# Side-chain replacements in a nanobody against PSG5

The target is the Ig-like V-type domain of human pregnancy-specific beta-1-glycoprotein 5 (PSG5).

Target sequence: QVTIEALPPKVSEGKDVLLLVHNLPQNLAGYIWYKGQLMDLYHYITSYVVDGQINIYGPAYTGRETVYSNASLLIQNVTREDAGSYTLHIIKRGDRTRGVTGYFTFNLYL

Starting nanobody, numbered sequentially along the chain: QVQLVESGGGLVQVGGSLRLSCVVSGSYSGLSFLGWYRQAPGKRREMVADIDFNGNANYAGSVKGRFTISRDNAKKTSYLQMNNVKPEDTGVYYCRLIASGDYWGQGTQVTVSS

The predicted pose of the binder on its target:
């Protein structure tokens, strides 16, 4: 089961936060990060396709996000608009279902 | 119930051209990654071309300069334009979508004859 935690657990505006992913399944085709709880085109931040190591950047990408090989997401210089819910969708090779989804929410500390 | 349906395969003469289409139906989420793969008899399935949501394309070295991948996001369709085909282009061509899941079509046969 995939879990996500913020490092640091309490993040202030202007600082960096890592959304650290635990228990990433094996045999992945790719993964997709969304801003919010809806997995639609409008809320895409970034996707990673394992074959060819291809990063795909969506409409919600701000240029401040970095995704790592373990699917963890670094957000630099956090703004008020970055706070809220995040969704990580993991796609297994050949899996025609909706794969595995992780959810996380962080708030800014003033 | 995402479905990928390839069309446009068939017999083509060496040096000729052929255009493959892949129509995606059903509901999926996420930024889509579309690809074309092929499998010749007795060989492993290999990547031919892929294209991301933003239109950035990649090609296998063996087809670069001869094949062009494109997509029409409004029609949920991927195209593979095959120009100056060679006998080694013979095989079953499969469409792939990586989105909410990892989806494959059933394939369309391309046969290059002299």
């Amino acid at each position: 089961q995939v879990t996500i935690e913020a490092l640091p657990p309490k993040v202030s505006e202007g600082k960096d936060v890592l959304l650290l992913v635990h228990n990433l399944p094996q045999n992945l085709a790719g993964y997709i990060w969304y801003k919010g709880q809806l997995m639609d085109l409008y809320h895409y931040i970034t996707s990673y396709v394992v074959d060819g190591q291809i990063n795909i950047y969506g409409p919600a990408y701000t240029g401040r996000e970095t995704v790592y090989s373990n699917a963890s997401l670094l957000i630099q210089n956090v703004t008020r608009e970055d706070a809220g819910s995040y969704t990580l969708h993991i796609i297994k090779r050949g899996d025609r279902t909706r794969g595995v989804t992780g959810y996380f929410t962080f708030n800014l500390y003033l | 119930q995402v479905q990928l349906v390839e069309s446009g395969g068939g017999l083509v003469q060496v040096g000729g051209s052929l255009r493959l289409s892949c129509v995606v139906s059903g509901s999926y989420s996420g930024l889509s990654f579309l690809g074309w793969y092929r499998q010749a008899p007795g060989k492993r399935r290999e990547m031919v071309a892929d294209i991301d949501f933003n239109g950035n394309a990649n090609y296998a070295g063996s087809v670069k300069g001869r094949f062009t991948i494109s997509r029409d996001n409004a029609k949920k369709t991927s195209y593979l334009q095959m120009n100056n085909v060679k006998p080694e282009d013979t095989g079953v061509y499969y469409c792939r979508l990586i989105a909410s899941g990892d989806y494959w079509g059933q394939g369309t046969q391309v046969t290059v004859s002299s």

All structures and binding effects described here are computed, not measured.

## 1. Asp102 to Tyr

The binder's Asp102, in CDR3, lies against target Ala29, Arg93 and Gly94, hydrogen bonds to the Gly94 backbone and makes a main-chain hydrogen bond with target Asp95. With Tyr here, predicted binding deteriorates sharply, and the starting design remains the reference. The mutant has no reliable pose. A bulky, neutral ring probably fits poorly where a small carboxylate meets the target's loop.

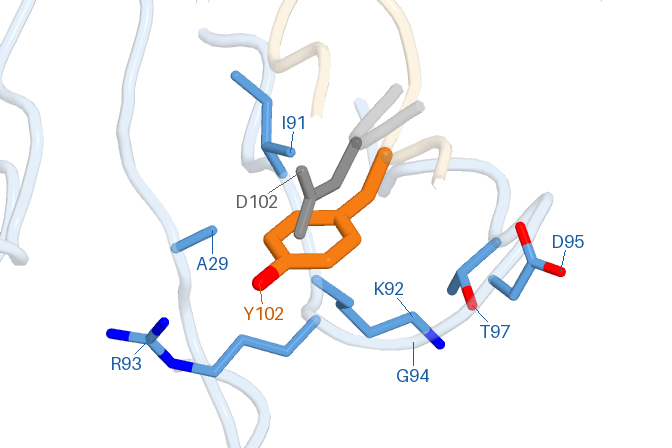
Asp102 to Tyr near target Ala29, Arg93 and Gly94, with the old side chain gray, the new one orange and target residues blue. Dashes in these pictures mark polar contacts in a single prediction; a bond that most other predictions lack is treated as absent in the text.

## 2. Asp102 to Tyr and Tyr103 to Ile

The same replacement is paired with one at the binder's Tyr103, which rests on target Arg96. When you put both in, predicted affinity falls far below the reference. Again the binder cannot be placed with confidence. Tyr102 alone already does this, so we learn little about Ile103.

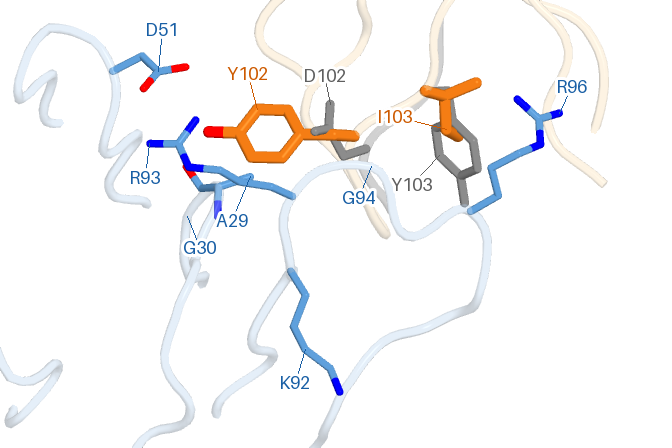
Asp102 to Tyr and Tyr103 to Ile, overlaid on the reference pose near target Arg93, Gly94 and Arg96.

## 3. Phe53 to Ile and Asn58 to Arg

In the binder's CDR2, Phe53 leans on target Leu41, while Asn58 only grazes target Ile54. Together the replacements strongly favor binding in the model, and this mutant becomes the reference. Ile53 just brushes target Leu41 and Ile56, and Arg58 lies against target Ile54. Arginine's long aliphatic stem may cover that hydrophobic side chain better, and losing the ring may let CDR2 settle, but I cannot divide the credit.

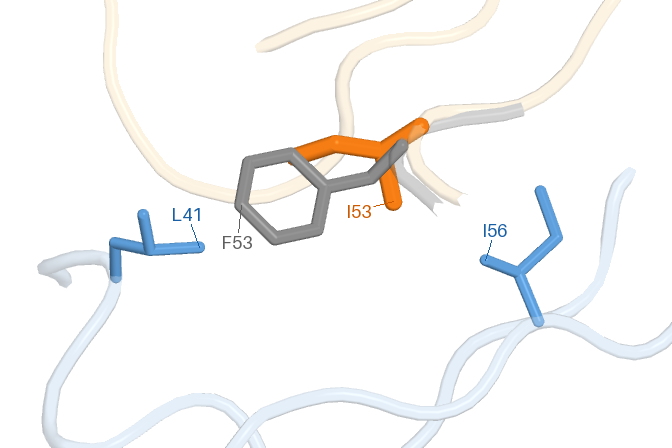
Phe53 to Ile beside target Leu41 and Ile56.

## 4. Ser100 to Thr and Asp102 to Arg

The binder's Ser100 hydrogen bonds through its backbone to target His89, and Asp102 holds the loop around target Gly94. The predicted effect, judged against the reference, is a large reduction in binding. No dependable pose emerges. I suspect the positive charge introduced beside target Arg93, although threonine's branch could also disturb the CDR3 backbone.

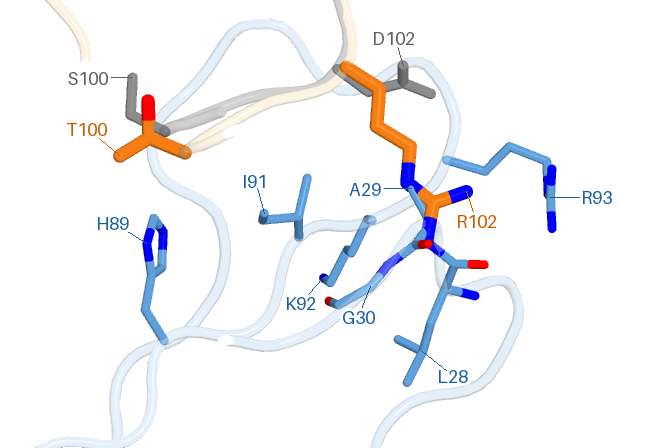
Ser100 to Thr and Asp102 to Arg, overlaid on the reference pose near target Ala29, His89 and Arg93.

## 5. Arg96 to Ile

The binder's Arg96, in CDR3, forms a salt bridge with target Asp51, though it also sits near the positive target Arg93. Relative to the reference, Ile seems to strongly disfavor the modelled complex, and no convincing pose remains. Isoleucine cannot pair with a carboxylate, so the salt bridge is probably worth more than any relief from the neighboring like charge.

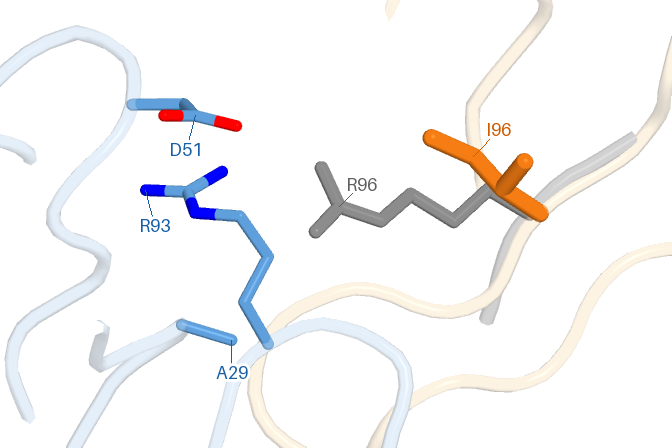
Arg96 to Ile, overlaid on the reference pose near target Asp51 and Arg93.

## 6. Ser29 to Gly

The binder's Ser29, in CDR1, makes only glancing contact with target Tyr34 and Met39. Predicted binding remains comparable after the replacement, and the reference keeps its Ser. Gly29 has no persistent contact with the target, which suggests that the serine side chain contributes little.

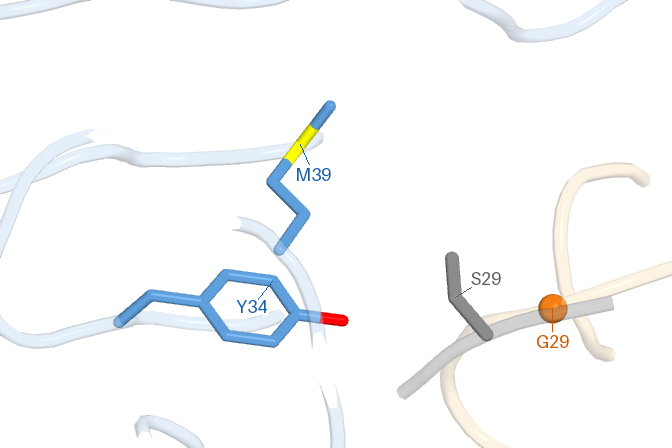
Ser29 to Gly near target Tyr34 and Met39.

## 7. Leu31 to Ile and Arg58 to Asn

In the reference, the binder's Leu31 sits against target Ile32, Val49 and Ile56, and Arg58 against target Ile54. When you put in Ile31 and restore Asn58, predicted affinity falls, so neither is kept. Ile31 retains target Ile32 but trades the other two partners for Leu41 and Tyr44, while Asn58 still reaches Ile54. Either the shifted hydrophobic packing or the loss of arginine could be responsible.

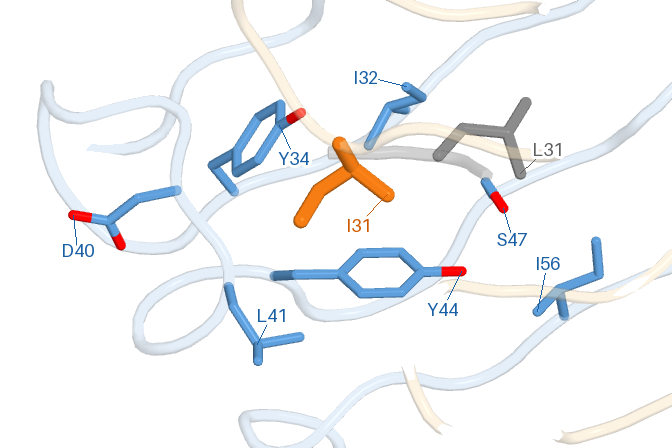
Leu31 to Ile among target Ile32, Leu41, Tyr44 and Ile56.

## 8. Phe33 to Ile and Asp102 to Asn

The binder's Phe33, in CDR1, covers a hydrophobic patch of target Val49, Ile54 and Ile56, while Asp102 bonds to the Gly94 backbone. These replacements are predicted to strongly disfavor binding, and the pose becomes uncertain. Ile may be too small to span the patch, and Asn keeps the shape of Asp without its charge. Either loss might suffice.

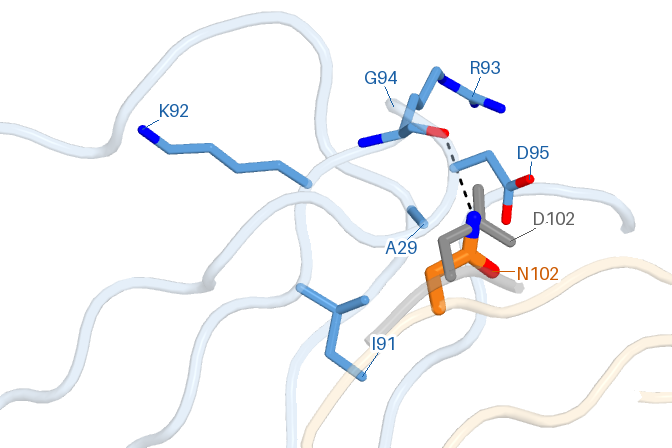
Asp102 to Asn near target Ala29, Arg93, Gly94 and Asp95.

## 9. Asp52 to Glu and Tyr103 to Trp

The binder's Asp52, in CDR2, touches target Ile56, and its Tyr103 lies on target Arg96. The computed effect on binding is a large reduction from the reference, with no trustworthy pose. Both replacements look conservative, but both add bulk, so at least one site may be short of room.

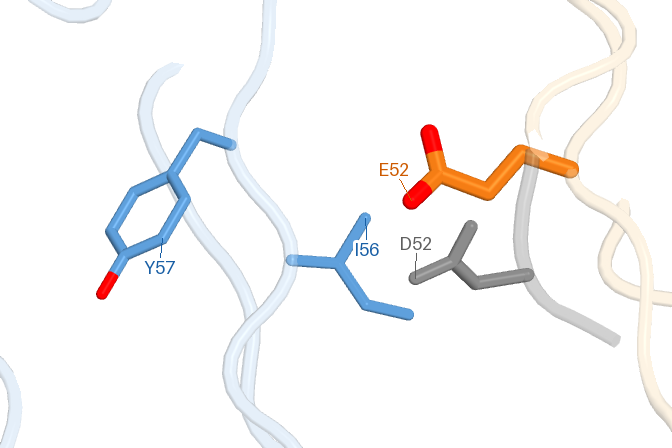
Asp52 to Glu beside target Ile56 and Tyr57.

## 10. Gly30 to Trp and Asp102 to Thr

The binder's Gly30, in CDR1, skims target Ile32, Tyr34 and Tyr44, whereas Asp102 is closely engaged with target Arg93 and Gly94. Relative to the reference, the pair seems to strongly disfavor complex formation in the model. No clear binding arrangement is found. Losing the carboxylate could account for that, so position 30 is not shown to reject large residues.

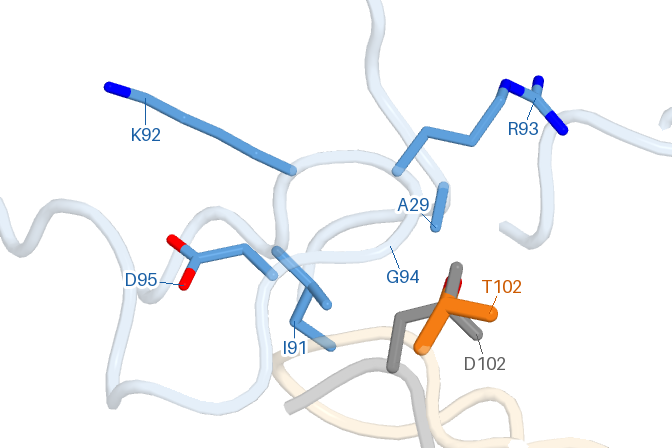
Asp102 to Thr, overlaid on the reference pose near target Ala29, Arg93 and Gly94.

## 11. Gly30 to Tyr

Here the binder's Gly30, with its faint contacts to target Ile32, Tyr34 and Tyr44, is replaced alone. Predicted binding improves, and Tyr30 joins Ile53 and Arg58 in the new reference. It hydrogen bonds to target Tyr34 and lies against Asp40 and Leu41, while the binder's Leu31 gives up target Ile32. The ring appears to fill space that glycine leaves empty, with a polar partner available there.

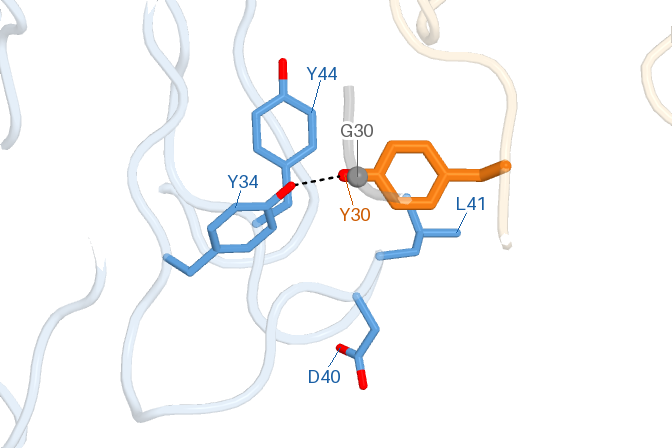
Gly30 to Tyr near target Tyr34, Asp40 and Leu41, with the old binder overlaid on the new pose.

## 12. Asp50 to Glu and Ile53 to Val

In CDR2, the binder's Asp50 lightly touches target Ile54, and Ile53 now rests on target Tyr44. When you put in Glu and Val, predicted affinity falls steeply, and the model cannot settle on a pose. Val may fall short of Tyr44, or Glu may push a charge toward the hydrophobic patch. The pair does not distinguish these possibilities.

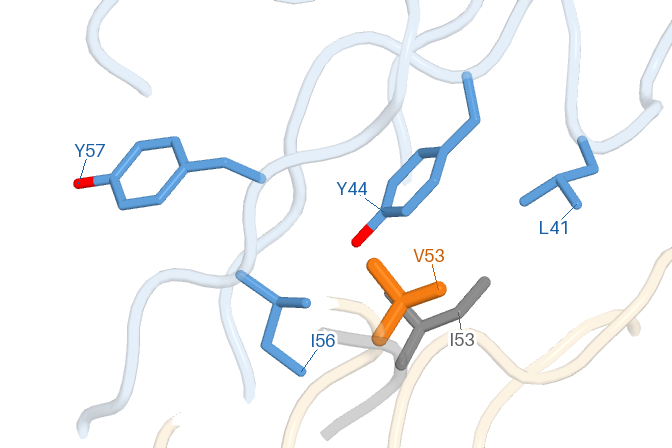
Ile53 to Val near target Leu41, Tyr44 and Ile56.

## 13. Gly101 to Phe

The binder's Gly101, in CDR3, passes close to target Ile91, Asp95 and Thr97 with little contact. Phe here strongly disfavors predicted binding. The ring does find target Arg96, Thr97 and Arg98, but its neighbors rearrange. The binder's Asp102 switches its main-chain bond from target Asp95 to Arg96, Tyr103 loses its bond to that arginine's backbone, and Trp104 picks up Asp95. Glycine probably lets the two backbones pair in a better register, which the added packing cannot make up for.

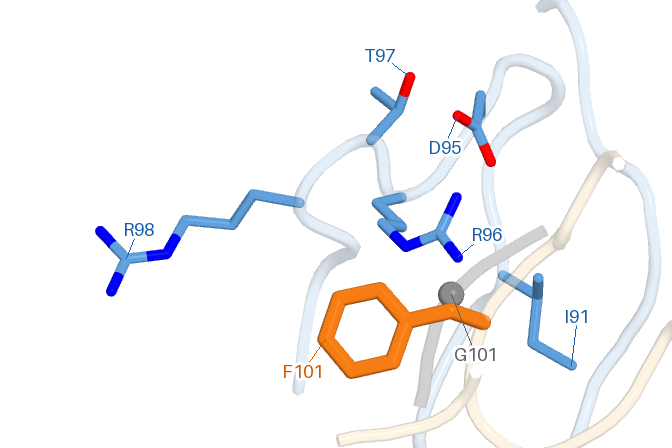
Gly101 to Phe beside target Arg96, Thr97 and Arg98.

## 14. Tyr30 to Phe and Asp52 to His

The binder's Tyr30 bonds to target Tyr34 and contacts Asp40 and Leu41, while Asp52 touches target Ile56. Against the reference, the predicted effect is a large reduction in binding. Phe30 makes no lasting contact. His52 packs against target Tyr44 and Ile56 and hydrogen bonds to Tyr44, but the binder's Phe33 loses target Ile54. The missing hydroxyl may release CDR1, or the histidine may displace its neighbors.

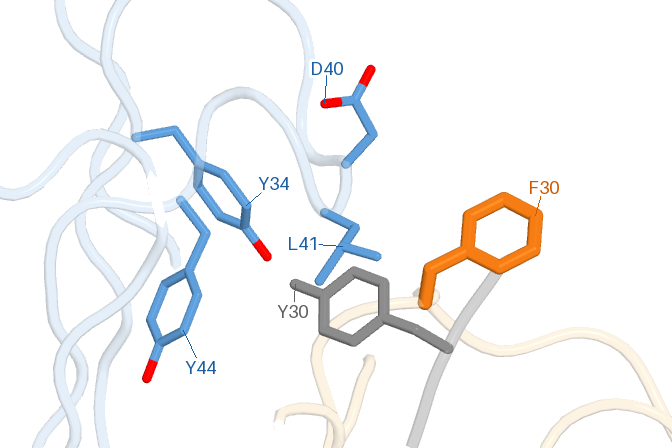
Tyr30 to Phe near target Tyr34, Asp40 and Leu41.

## 15. Arg96 to Ala and Asp102 to Ser

These replacements remove the binder's salt bridge to target Asp51 and its carboxylate beside target Arg93 and Gly94. Relative to the reference, they seem to strongly disfavor the predicted complex. The binder adopts a different pose, in which neither new residue keeps hold of the target. The two charged side chains probably help to fix its orientation.

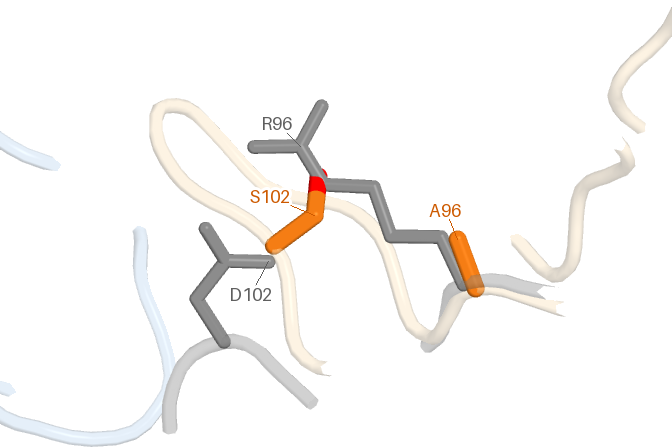
Arg96 to Ala and Asp102 to Ser, with the old binder overlaid on the new pose and no target residue near enough to draw.

## 16. Arg58 to Lys and Asp102 to Leu

In the reference, the binder's Arg58 lies on target Ile54 and hydrogen bonds to the backbone of target Gly52, while Asp102 bonds to that of Gly94. Predicted binding deteriorates greatly after these replacements, leaving no credible pose. Leucine's side chain cannot hydrogen bond, which makes it the likelier cause, though lysine may also be a poor substitute for a guanidinium group.

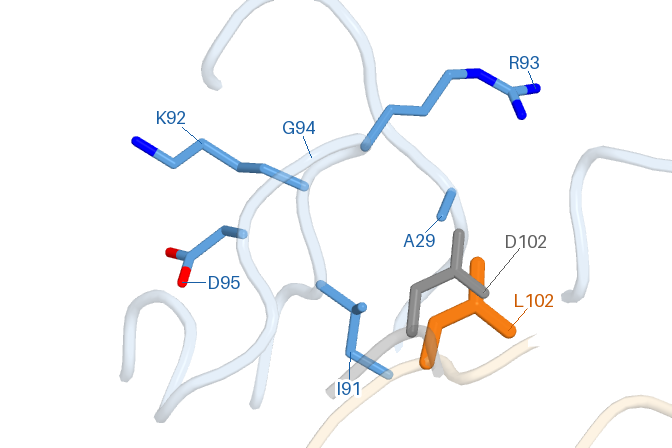
Asp102 to Leu near target Ala29, Arg93 and Gly94.

## 17. Tyr30 to Phe and Arg58 to Thr

The binder's Tyr30 bonds to target Tyr34, and Arg58 reaches target Gly52 and Ile54. When you put in Phe and Thr, expected affinity falls sharply, and the binder's placement is unresolved. Phe lacks the hydroxyl and Thr lacks the reach, so two hydrogen bonds are plausibly lost together. Both Phe30 mutants fare badly, but each carries a second replacement.

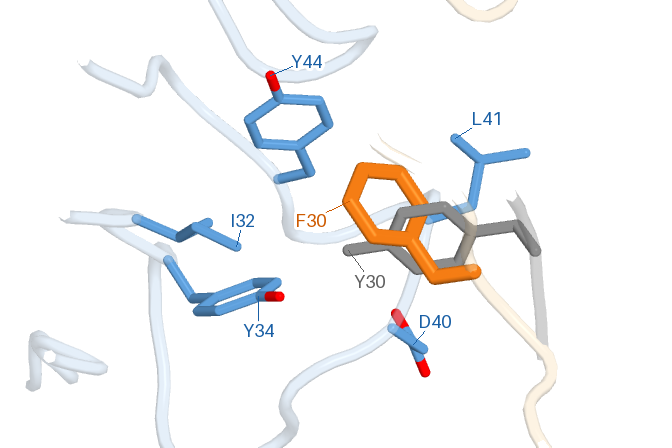
Tyr30 to Phe, overlaid on the reference pose near target Tyr34, Asp40 and Leu41.

## 18. Tyr30 to Ile and Asp102 to Glu

The binder's Tyr30 contacts target Tyr34, Asp40 and Leu41, and Asp102 contacts target Ala29 and Arg93 through Asp95. This combination strongly disfavors binding in the model. Ile30 touches target Leu41 and Tyr44 but makes no bond to Tyr34. Glu102 preserves both hydrogen bonds and the Ala29 contact, yet no longer packs against Arg93 and Gly94. Its extra length may spoil the fit, or the loss may come mostly from position 30.

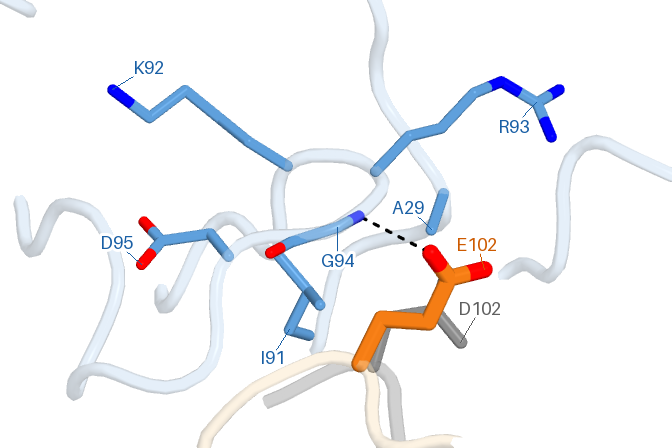
Asp102 to Glu near target Ala29, Arg93, Gly94 and Asp95.

## 19. Ser32 to His and Ser100 to Glu

The binder's Ser32, in CDR1, scarcely reaches target Tyr44, while Ser100 has its backbone bond to target His89 and lies against target Arg98. Judged against the reference, the predicted effect is an improvement, and both replacements are kept. His32 nestles against target Ile32, Tyr44 and Ser47, hydrogen bonding to the latter two. Glu100 retains the serine's contacts. The new interactions point to His32, but a negative charge near Arg98 could also help, and neither replacement is tested alone.

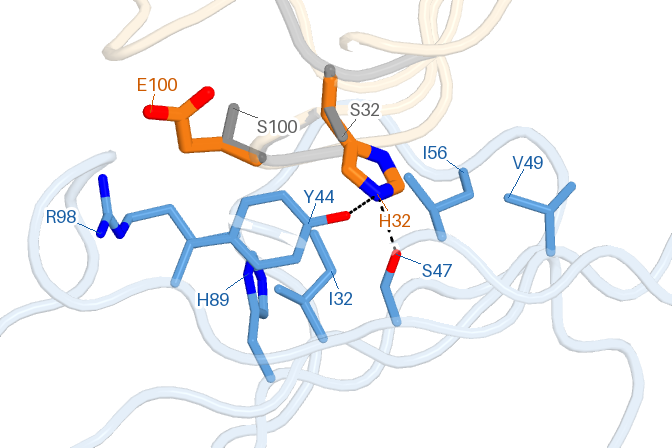
Ser32 to His and Ser100 to Glu, with target Ile32, Tyr44, Ser47, His89 and Arg98.

## What the target wants from a binder

The best design carries Tyr30, His32, Ile53, Arg58 and Glu100. It has a confidently modelled interface and is predicted to bind far better than the starting nanobody.

Final sequence: QVQLVESGGGLVQVGGSLRLSCVVSGSYSYLHFLGWYRQAPGKRREMVADIDINGNARYAGSVKGRFTISRDNAKKTSYLQMNNVKPEDTGVYYCRLIAEGDYWGQGTQVTVSS

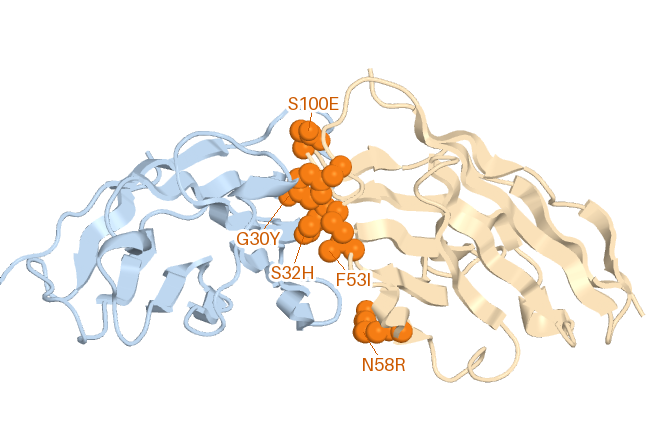
The final complex, with the target pale blue, the binder pale orange and side chains that differ from the start shown as orange spheres.

In CDR1, the predictions favor rings that can also hydrogen bond: Tyr30 toward target Tyr34, and His32 toward target Tyr44 and Ser47. Only Tyr30 is shown to help on its own. Beside them, Phe33 covers the target's hydrophobic Val49, Ile54 and Ile56. In CDR2, the favored combination is an aliphatic Ile53 against target Tyr44 and a long Arg58 over target Ile54, with Asp52 on target Ile56 and Asn54 bonding to the backbone of target Tyr57.

In CDR3, the predictions favor keeping the original charges and backbone pairing. The binder's Arg96 pairs with target Asp51, Gly101 stays small, and Asp102 fits against target Arg93 through Asp95. Every mutant lacking Asp102 fares far worse, although only Tyr is tried there alone. Around these, the binder's Ile98 covers target Ile91, position 100 bonds through its backbone to target His89 as either Ser or Glu, and Tyr103 and the framework's Val2 hold target Arg96.

The predictions argue against bulk at binder positions 101 and 102, against losing the Asp51 salt bridge and, less firmly, against removing the Tyr30 hydroxyl. They favor adding contacts where small CDR1 residues leave room, provided the CDR3 backbone pairing stays intact.